Our target was a DUF5615 domain-containing protein from Cyanobacteriota. Its site spanned strands, helices and loops, with a hydrophobic patch bordered by acidic side chains.

Here is the target's sequence: MIILLDENLLSKKLKQPFLNQGYEVYNVNDMGWRGLKDKEIINLAENHPFDVFITADKNLPYQQNLSNSSLKVIVLNTSSTNPKHILPLIQKVSRLINDVALGVVLIDDTGNITKFEFQ

And here is the starting design, an 83-residue helical minibinder: GTELTLREVEAARAVYDAAIANGESAATRKEALKKLIVILLKAEAEFQRALDRSSDGEDRDRYERQLVELKRQLDEAERLSKQ

Predicted structure:
Amino acid sequence: MIILLDENLLSKKLKQPFLNQGYEVYNVNDMGWRGLKDKEIINLAENHPFDVFITADKNLPYQQNLSNSSLKVIVLNTSSTNPKHILPLIQKVSRLINDVALGVVLIDDTGNITKFEFQ
Amino acid sequence: GTELTLREVEAARAVYDAAIANGESAATRKEALKKLIVILLKAEAEFQRALDRSSDGEDRDRYERQLVELKRQLDEAERLSKQ
């Protein structure tokens, strides 16, 4: 499993939970994709060997139609992307990521999972 | 840096080449190729940043040659991934 972390998740501390699960993890800075729009990053991730894209951009599911995408997208519905605040949520994501279905899911700070339904 | 990045590319290529040579499953070969592609993309980004930051007193020619080779390897690996 190869995971891409969006630019709102650039702290190196956020990689470790995925590494501990035996996954490959990179962020948009590693890939030279920093500053690209979400649509461009998703297109690059779909055309390259990424399995999962993780972002804290809550607006992404409303701006992109991913109903036919092979990419699993996890949106962190969190009050802060400060690494100290978000790390517990990332740790939970790392443990359940293999069981999340294809498509877009939102995961909030309490660990509630909501699947996004495209129209 | 750039030297560590090239070692990462060599290691990922060695894993892929070994998967081919050992007759590993299609799934194992595909995963090794996916990892090689990601490492090549990362290496291209690092060498491009190094080239962008270099001055006339730097090894610009070496960075340019490495970028050409990394782009060639990436194109080949992506072509193979579509089979």
């Amino acid at each position: 499993m190869i995971i891409l972390l969006d630019e709102n998740l650039l702290s190196k501390k956020l990689k470790q939970p995925f590494l501990n699960q035996g996954y490959e993890v990179y962020n948009v800075n590693d890939m030279g994709w920093r500053g690209l729009k979400d649509k461009e990053i998703i297109n690059l991730a779909e055309n390259h060997p990424f399995d999962v894209f993780i972002t804290a951009d809550k607006n992404l599911p409303y701006q992109q139609n991913l109903s036919n995408s092979s990419l699993k997208v996890i949106v962190l519905n969190t009050s802060s992307t400060n690494p100290k605040h978000i790390l517990p949520l990332i740790q939970k994501v790392s443990r359940l990521i293999n069981d999340v279905a294809l498509g877009v899911v939102l995961i909030d700070d309490t660990g509630n999972i909501t699947k996004f339904e495209f129209q | 840096g750039t030297e560590l990045t090239l070692r990462e590319v060599e290691a990922a290529r060695a894993v892929y080449d070994a998967a081919i040579a050992n007759g590993e499953s299609a799934a194992t070969r595909k995963e090794a190729l996916k990892k090689l592609i990601v490492i090549l993309l990362k290496a291209e980004a690092e060498f491009q940043r190094a080239l962008d930051r270099s001055s006339d007193g730097e090894d610009r020619d070496r960075y340019e040659r490495q970028l050409v080779e990394l782009k060639r390897q990436l194109d080949e690996a992506e072509r193979l991934s579509k089979q």

Every structure and outcome here was predicted, with no binding measurements behind them.

The binder began with its second helix lying across the target's I2, Y26, M31, H48, P49 and F50, and with lysines reaching the target's E24 and D51. Each design was made from the best one so far, the current lead, and compared with it.

The first design combined T to P at position 2, V to R at position 38 and K to S at position 42. The threonine had no steady contact, the valine sat against the target's I2, Y26, M31, P49 and F50, and the lysine against Y26. This variant was predicted to bind worse. It could not be placed reliably, though a charge in the hydrophobic patch was a plausible cause.

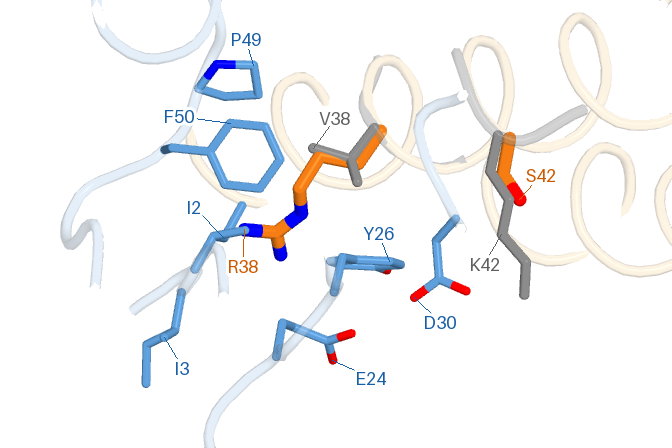
V to R at position 38 and K to S at position 42 on the earlier pose, with old side chains gray, new ones orange and target residues, including I2, Y26 and F50, blue. The close-ups each come from a single predicted structure, whose polar contacts are dashed; the description keeps to bonds found in a majority of the models.

Next came I to H at position 37, where the isoleucine rested on the target's P49. The replacement was expected to leave affinity intact. The binding geometry was uncertain, so contacts offered no explanation, and the starting design remained the current lead.

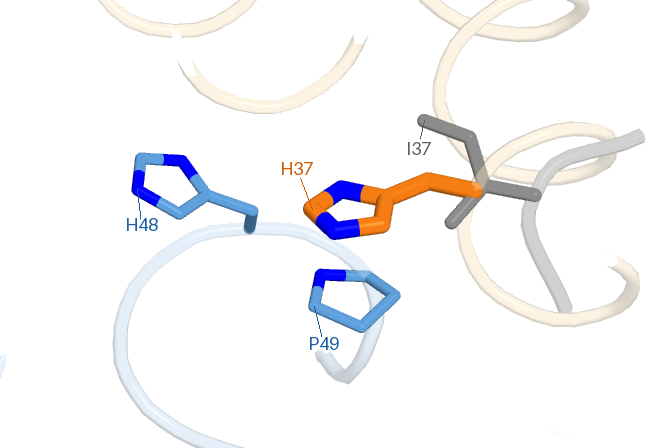
I to H at position 37, beside the target's H48 and P49.

Then we had I to R at position 39, whose isoleucine lay against the target's Y26. With arginine in place, predicted binding was far stronger. It formed a salt bridge with the target's E24, and the binder's K42 gained contact with the target's M31. A long, positive side chain probably suited this acidic border better than a hydrophobic one. This design became the current lead.

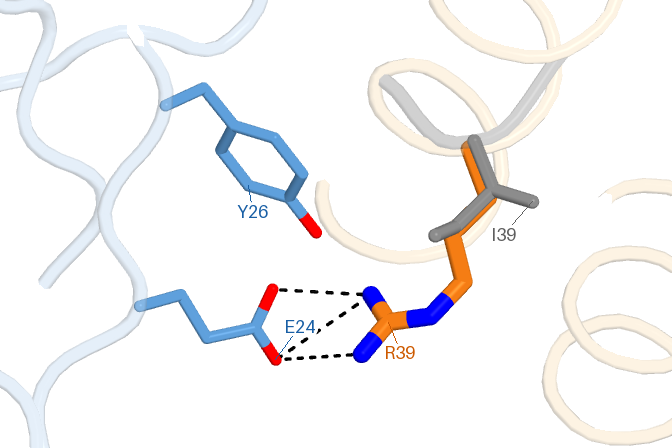
I to R at position 39, beside the target's E24 and Y26.

On that background came R to H at position 39, L to H at position 41 and R to S at position 49. The old residues had, respectively, paired with the target's E24, touched M31 and H48, and hydrogen-bonded to the backbone of N29. The combination made for a far worse predicted binder, with no dependable placement. Histidine, being short and mostly neutral, may have replaced the salt bridge poorly, but any of the three could have contributed.

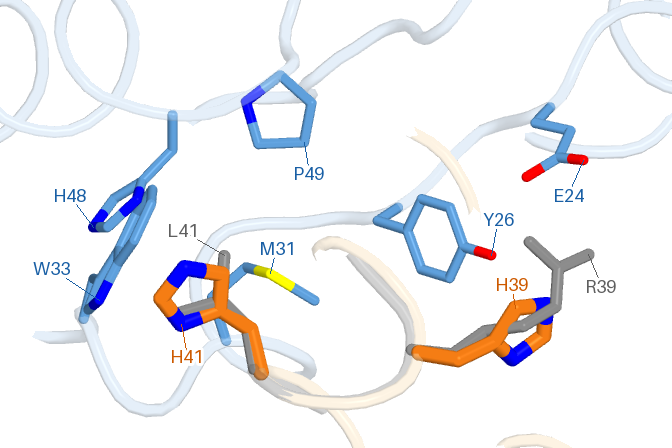
R to H at position 39 and L to H at position 41 on the earlier pose, near the target's E24, M31 and H48.

Another design carried K to Y at position 34, I to V at position 37 and R to E at position 49. On the target, the lysine had touched I2 and P49 and paired with D51, the isoleucine had touched P49, and the arginine had bonded to N29's backbone. The interface was predicted to be far weaker, and its geometry was unresolved. Removing two positive charges and adding a negative one probably sat badly with an acidic site.

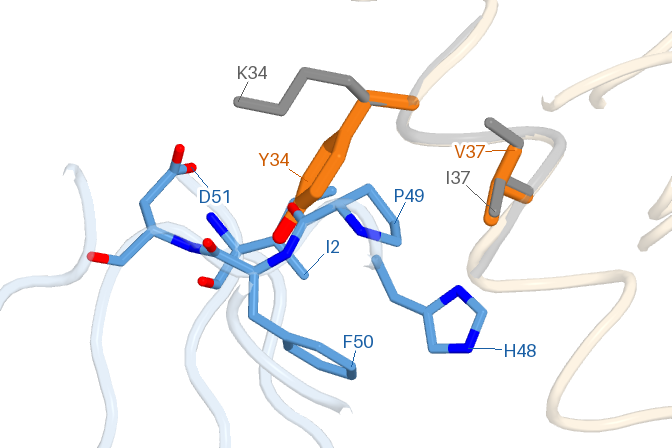
K to Y at position 34 and I to V at position 37 on the earlier pose, near the target's I2, P49 and D51.

Now consider V to R at position 38 and K to S at position 42 again, this time with F to H at position 47. The valine had contacted the target's I2, Y26, M31 and F50, the lysine Y26 and M31, and the phenylalanine nothing steadily. These replacements were expected to lower affinity sharply. No reliable complex emerged, and the recurrence cast suspicion on the shared pair without separating its members.

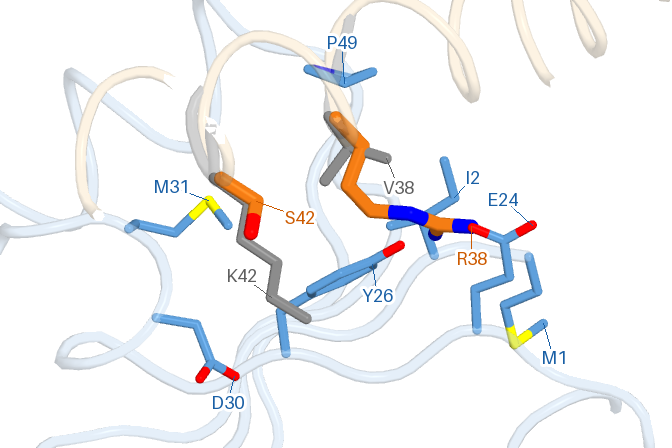
V to R at position 38 and K to S at position 42 on the earlier pose, near the target's I2, Y26 and M31.

I to H at position 37 then returned, now alongside the binder's R39, with the isoleucine still resting on the target's P49. Computed binding was about the same as for the current lead. The histidine touched the target's H48 and P49, and the binder's V38 and L41 also reached that proline, but its E78 lost a hydrogen bond to the target's H48. The gains and the loss may have cancelled.

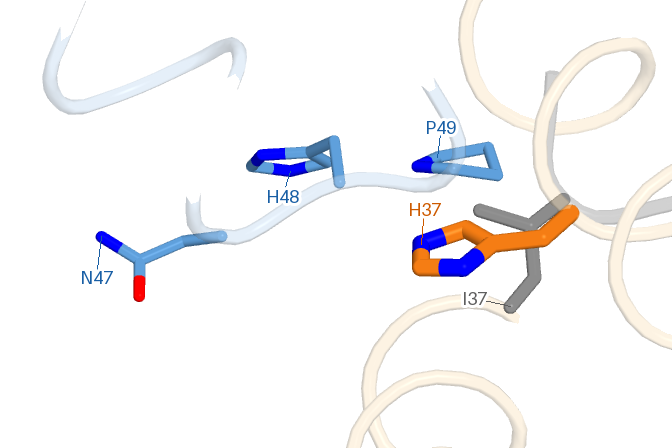
I to H at position 37, beside the target's N47, H48 and P49.

What about E to Y at position 44, where the glutamate had no lasting contact with the target? It made for an essentially unchanged binder in the prediction. The tyrosine found no steady partner either, which probably explained the indifference.

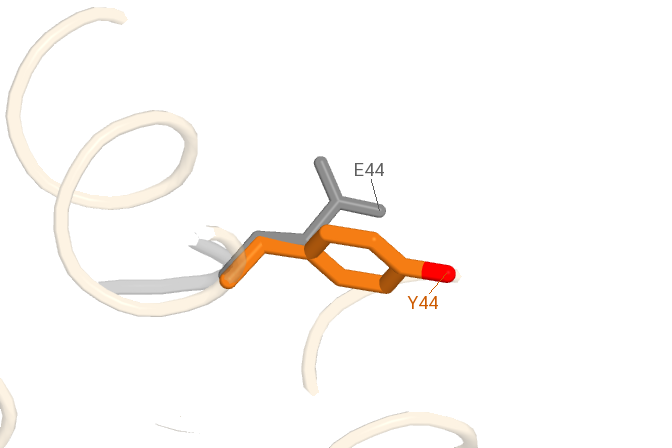
E to Y at position 44, with no target residue close enough to draw.

The next design joined K to T at position 34, L to E at position 41 and K to R at position 42. On the target, the first lysine had engaged I2, P49 and D51, the leucine M31 and H48, and the second lysine Y26 and M31. This variant was predicted to bind far worse and had no trustworthy pose. Likely costs included losing a salt bridge and pressing a carboxylate against hydrophobic surface.

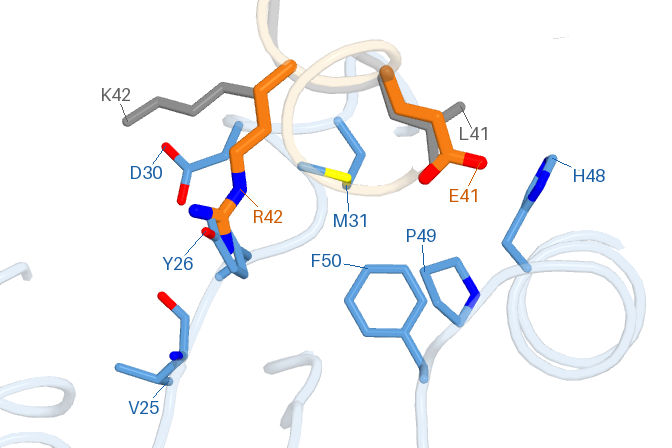
K to R at position 42 and L to E at position 41 on the earlier pose, near the target's Y26, M31 and H48.

K to R at position 35 replaced a lysine that lay against the target's E24 and formed a salt bridge with it. This was expected to leave affinity about where it was. Arginine kept both interactions, suggesting that either positive side chain could serve.

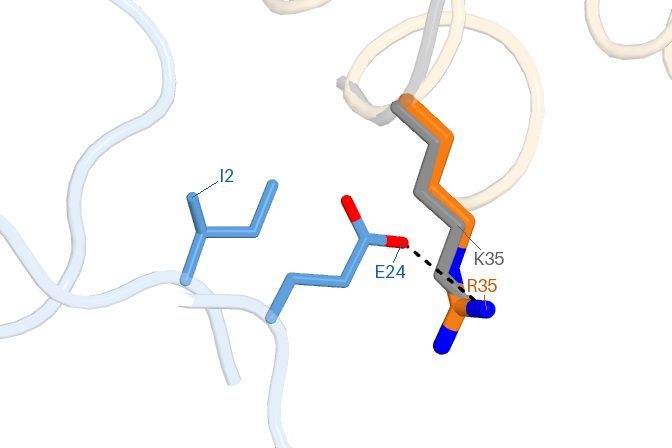
K to R at position 35, beside the target's I2 and E24.

Then came K to L at position 42, D to E at position 61 and E to V at position 78. The lysine had touched the target's Y26 and M31, the aspartate had no steady partner, and the glutamate had hydrogen-bonded to the target's H48. With these in place, modelled binding roughly matched the current lead's. The leucine covered the target's Y26, D30 and M31, the valine grazed N47 and H48, and the binder's K82 bonded to that asparagine. However, the binder's V38 lost some packing, its R39 lost the bridge to the target's E24, and its E31 approached that same negative charge. These effects perhaps balanced out.

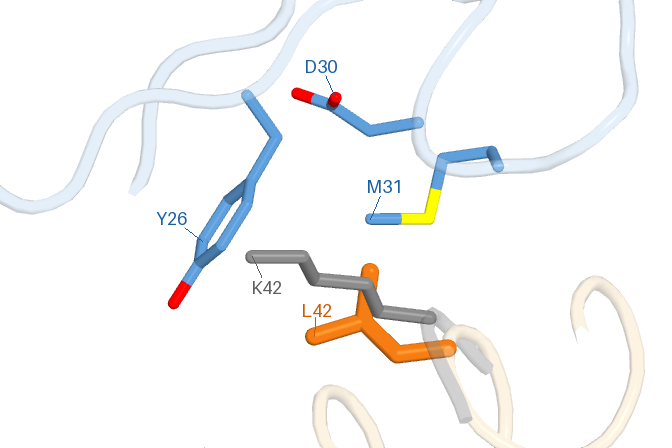
K to L at position 42, beside the target's Y26, D30 and M31.

A related design combined I to H at position 37, K to L at position 42 and E to V at position 78. Their old target partners were P49 for the isoleucine, Y26 and M31 for the lysine, and H48 for the glutamate. Together they made for a better predicted binder. The histidine hydrogen-bonded to the target's H48 and nestled against it and P49, the leucine covered Y26, D30 and M31, and the valine only brushed N47 and H48. The binder's L41 extended onto the target's W33 and F50, while the binder's K35 and V38 gave up some packing.

The histidine may have taken over the glutamate's hydrogen bond while leucine suited the hydrophobic patch. Neither the histidine alone nor the other two, in their earlier combination, had helped, so the credit went to the set. All three joined R39 in the current lead.

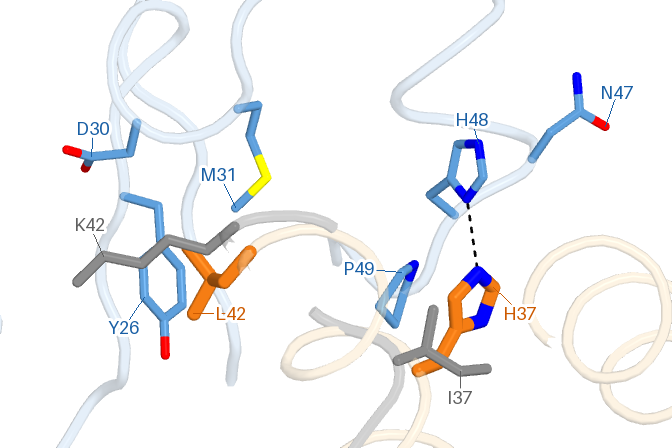
K to L at position 42 and I to H at position 37, near the target's Y26, M31, H48 and P49.

From there we had K to I at position 34, L to I at position 41 and A to Y at position 45. On the target, the lysine had engaged I2, P49 and D51, the leucine M31, W33, H48, P49 and F50, and the alanine M31. The interface was computed to be far weaker, with no settled pose. A lost salt bridge, altered branching or crowding by tyrosine could each have been responsible.

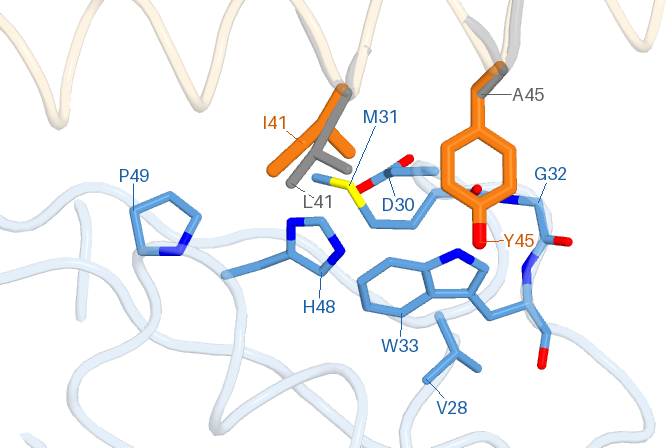
L to I at position 41 and A to Y at position 45 on the earlier pose, near the target's M31, W33 and H48.

Another design paired V to K at position 38 and R to K at position 39 with L to I at position 41. The valine had touched the target's Y26, the arginine had bonded to E24 and Y26, and the leucine had spanned the patch around M31 and F50. Affinity was expected to fall steeply, and the binder could not be positioned with confidence. I would suspect the charge at position 38, although both designs with isoleucine at 41 also fared badly.

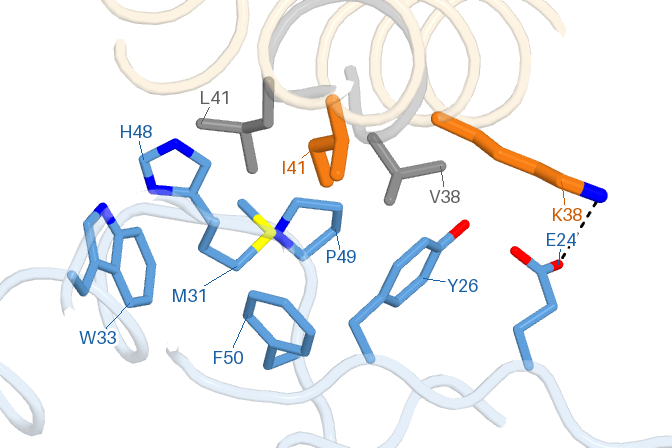
L to I at position 41 and V to K at position 38, near the target's Y26, M31, W33 and F50.

Next were L to H at position 42, A to I at position 45 and V to S at position 78. The leucine had covered the target's Y26, D30 and M31, the alanine had touched M31, and the valine had skimmed N47 and H48. Predicted binding was about the same as for the current lead. The binder shifted, its histidine bonding to the target's E24 and its serine to the target's N47 and E46 backbone, while its K34 lost its contacts. The isoleucine took over the leucine's former surface, which probably helped compensate.

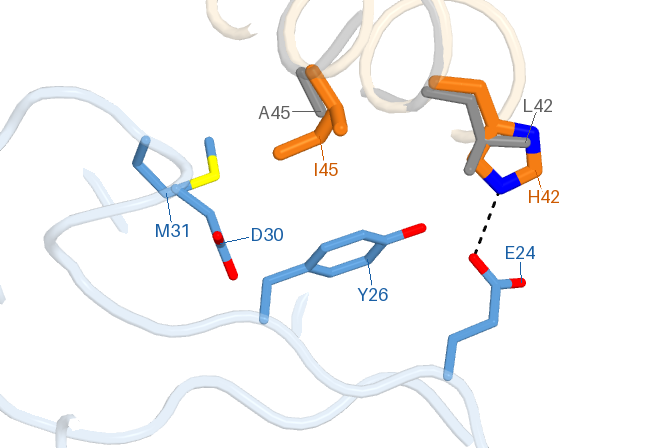
A to I at position 45 and L to H at position 42, with the old binder laid onto the new pose, near the target's E24, Y26, D30 and M31.

Now take T to F at position 5, E to A at position 10 and L to S at position 42. Only the leucine had steady contacts, with the target's Y26, D30 and M31. The set made for a far worse binder in the prediction. Serine hydrogen-bonded to the target's Y26, and the other two stayed out of contact. One hydrogen bond probably could not repay the lost packing, though effects on the binder's first helix could not be excluded.

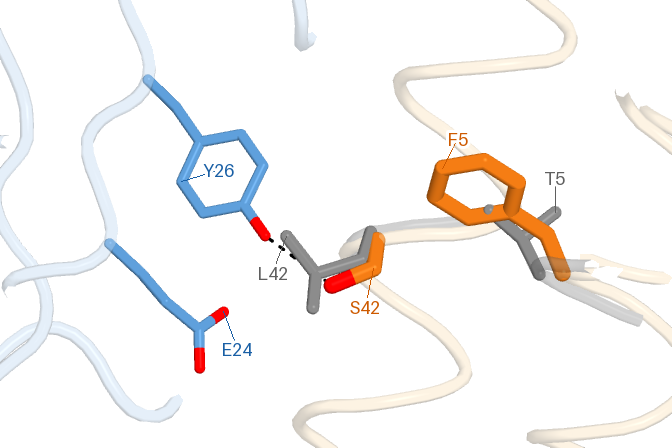
L to S at position 42 and T to F at position 5, with the old binder laid onto the new pose and the target's E24 and Y26 drawn.

We also had K to F at position 34, R to L at position 39 and K to N at position 82. On the target, the first lysine had engaged I2, P49 and D51, the arginine had bonded to E24 and Y26, and the second lysine had just reached N47. This variant was predicted to bind far worse. Its pose was uncertain, but neither hydrophobic replacement could form a salt bridge, which was a likely reason.

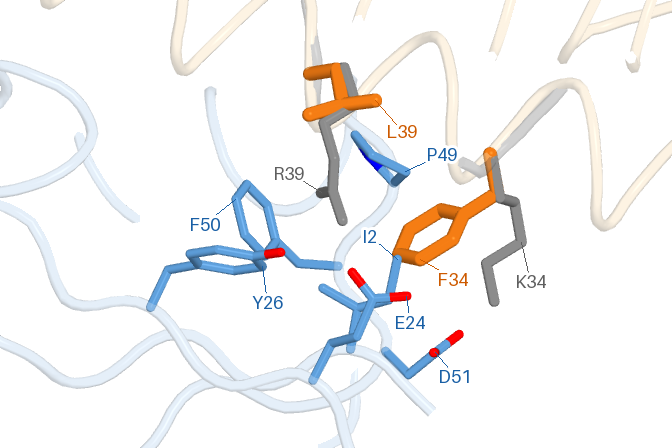
K to F at position 34 and R to L at position 39 on the earlier pose, near the target's I2, E24, Y26 and D51.

The best design overall therefore carried I to H at position 37, I to R at position 39, K to L at position 42 and E to V at position 78. It was predicted to bind far better than the start, with a confidently modelled interface.

Here is its sequence: GTELTLREVEAARAVYDAAIANGESAATRKEALKKLHVRLLLAEAEFQRALDRSSDGEDRDRYERQLVELKRQLDEAVRLSKQ

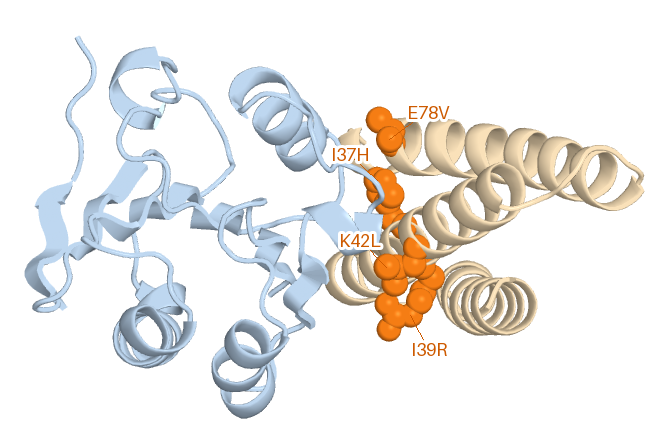
The whole final complex, with the target pale blue, the binder pale orange and side chains that differ from the start as orange spheres.

So what did this target want? The predictions favored a helix with a hydrophobic centre and positive flanks. In the centre, the binder's V38, L41, L42 and A45 covered the patch around the target's Y26, M31 and F50. On the flanks, the binder's K34 paired with the target's D51, while R39 and either lysine or arginine at binder position 35 paired with the target's E24. Arginine at 39 was the clearest single gain. Histidine at 37, facing the target's H48, was favored only alongside leucine at 42 and valine at 78.

The warnings were less certain, because they came from combined replacements. The predictions went against designs with a positive charge at 38, a substitute for leucine at 41, an uncharged residue at 34, or serine at 42, and against those that gave up arginine at 39 or 49. They favored keeping the hydrophobic patch covered with well-fitting side chains and giving the acids on either side a positive partner.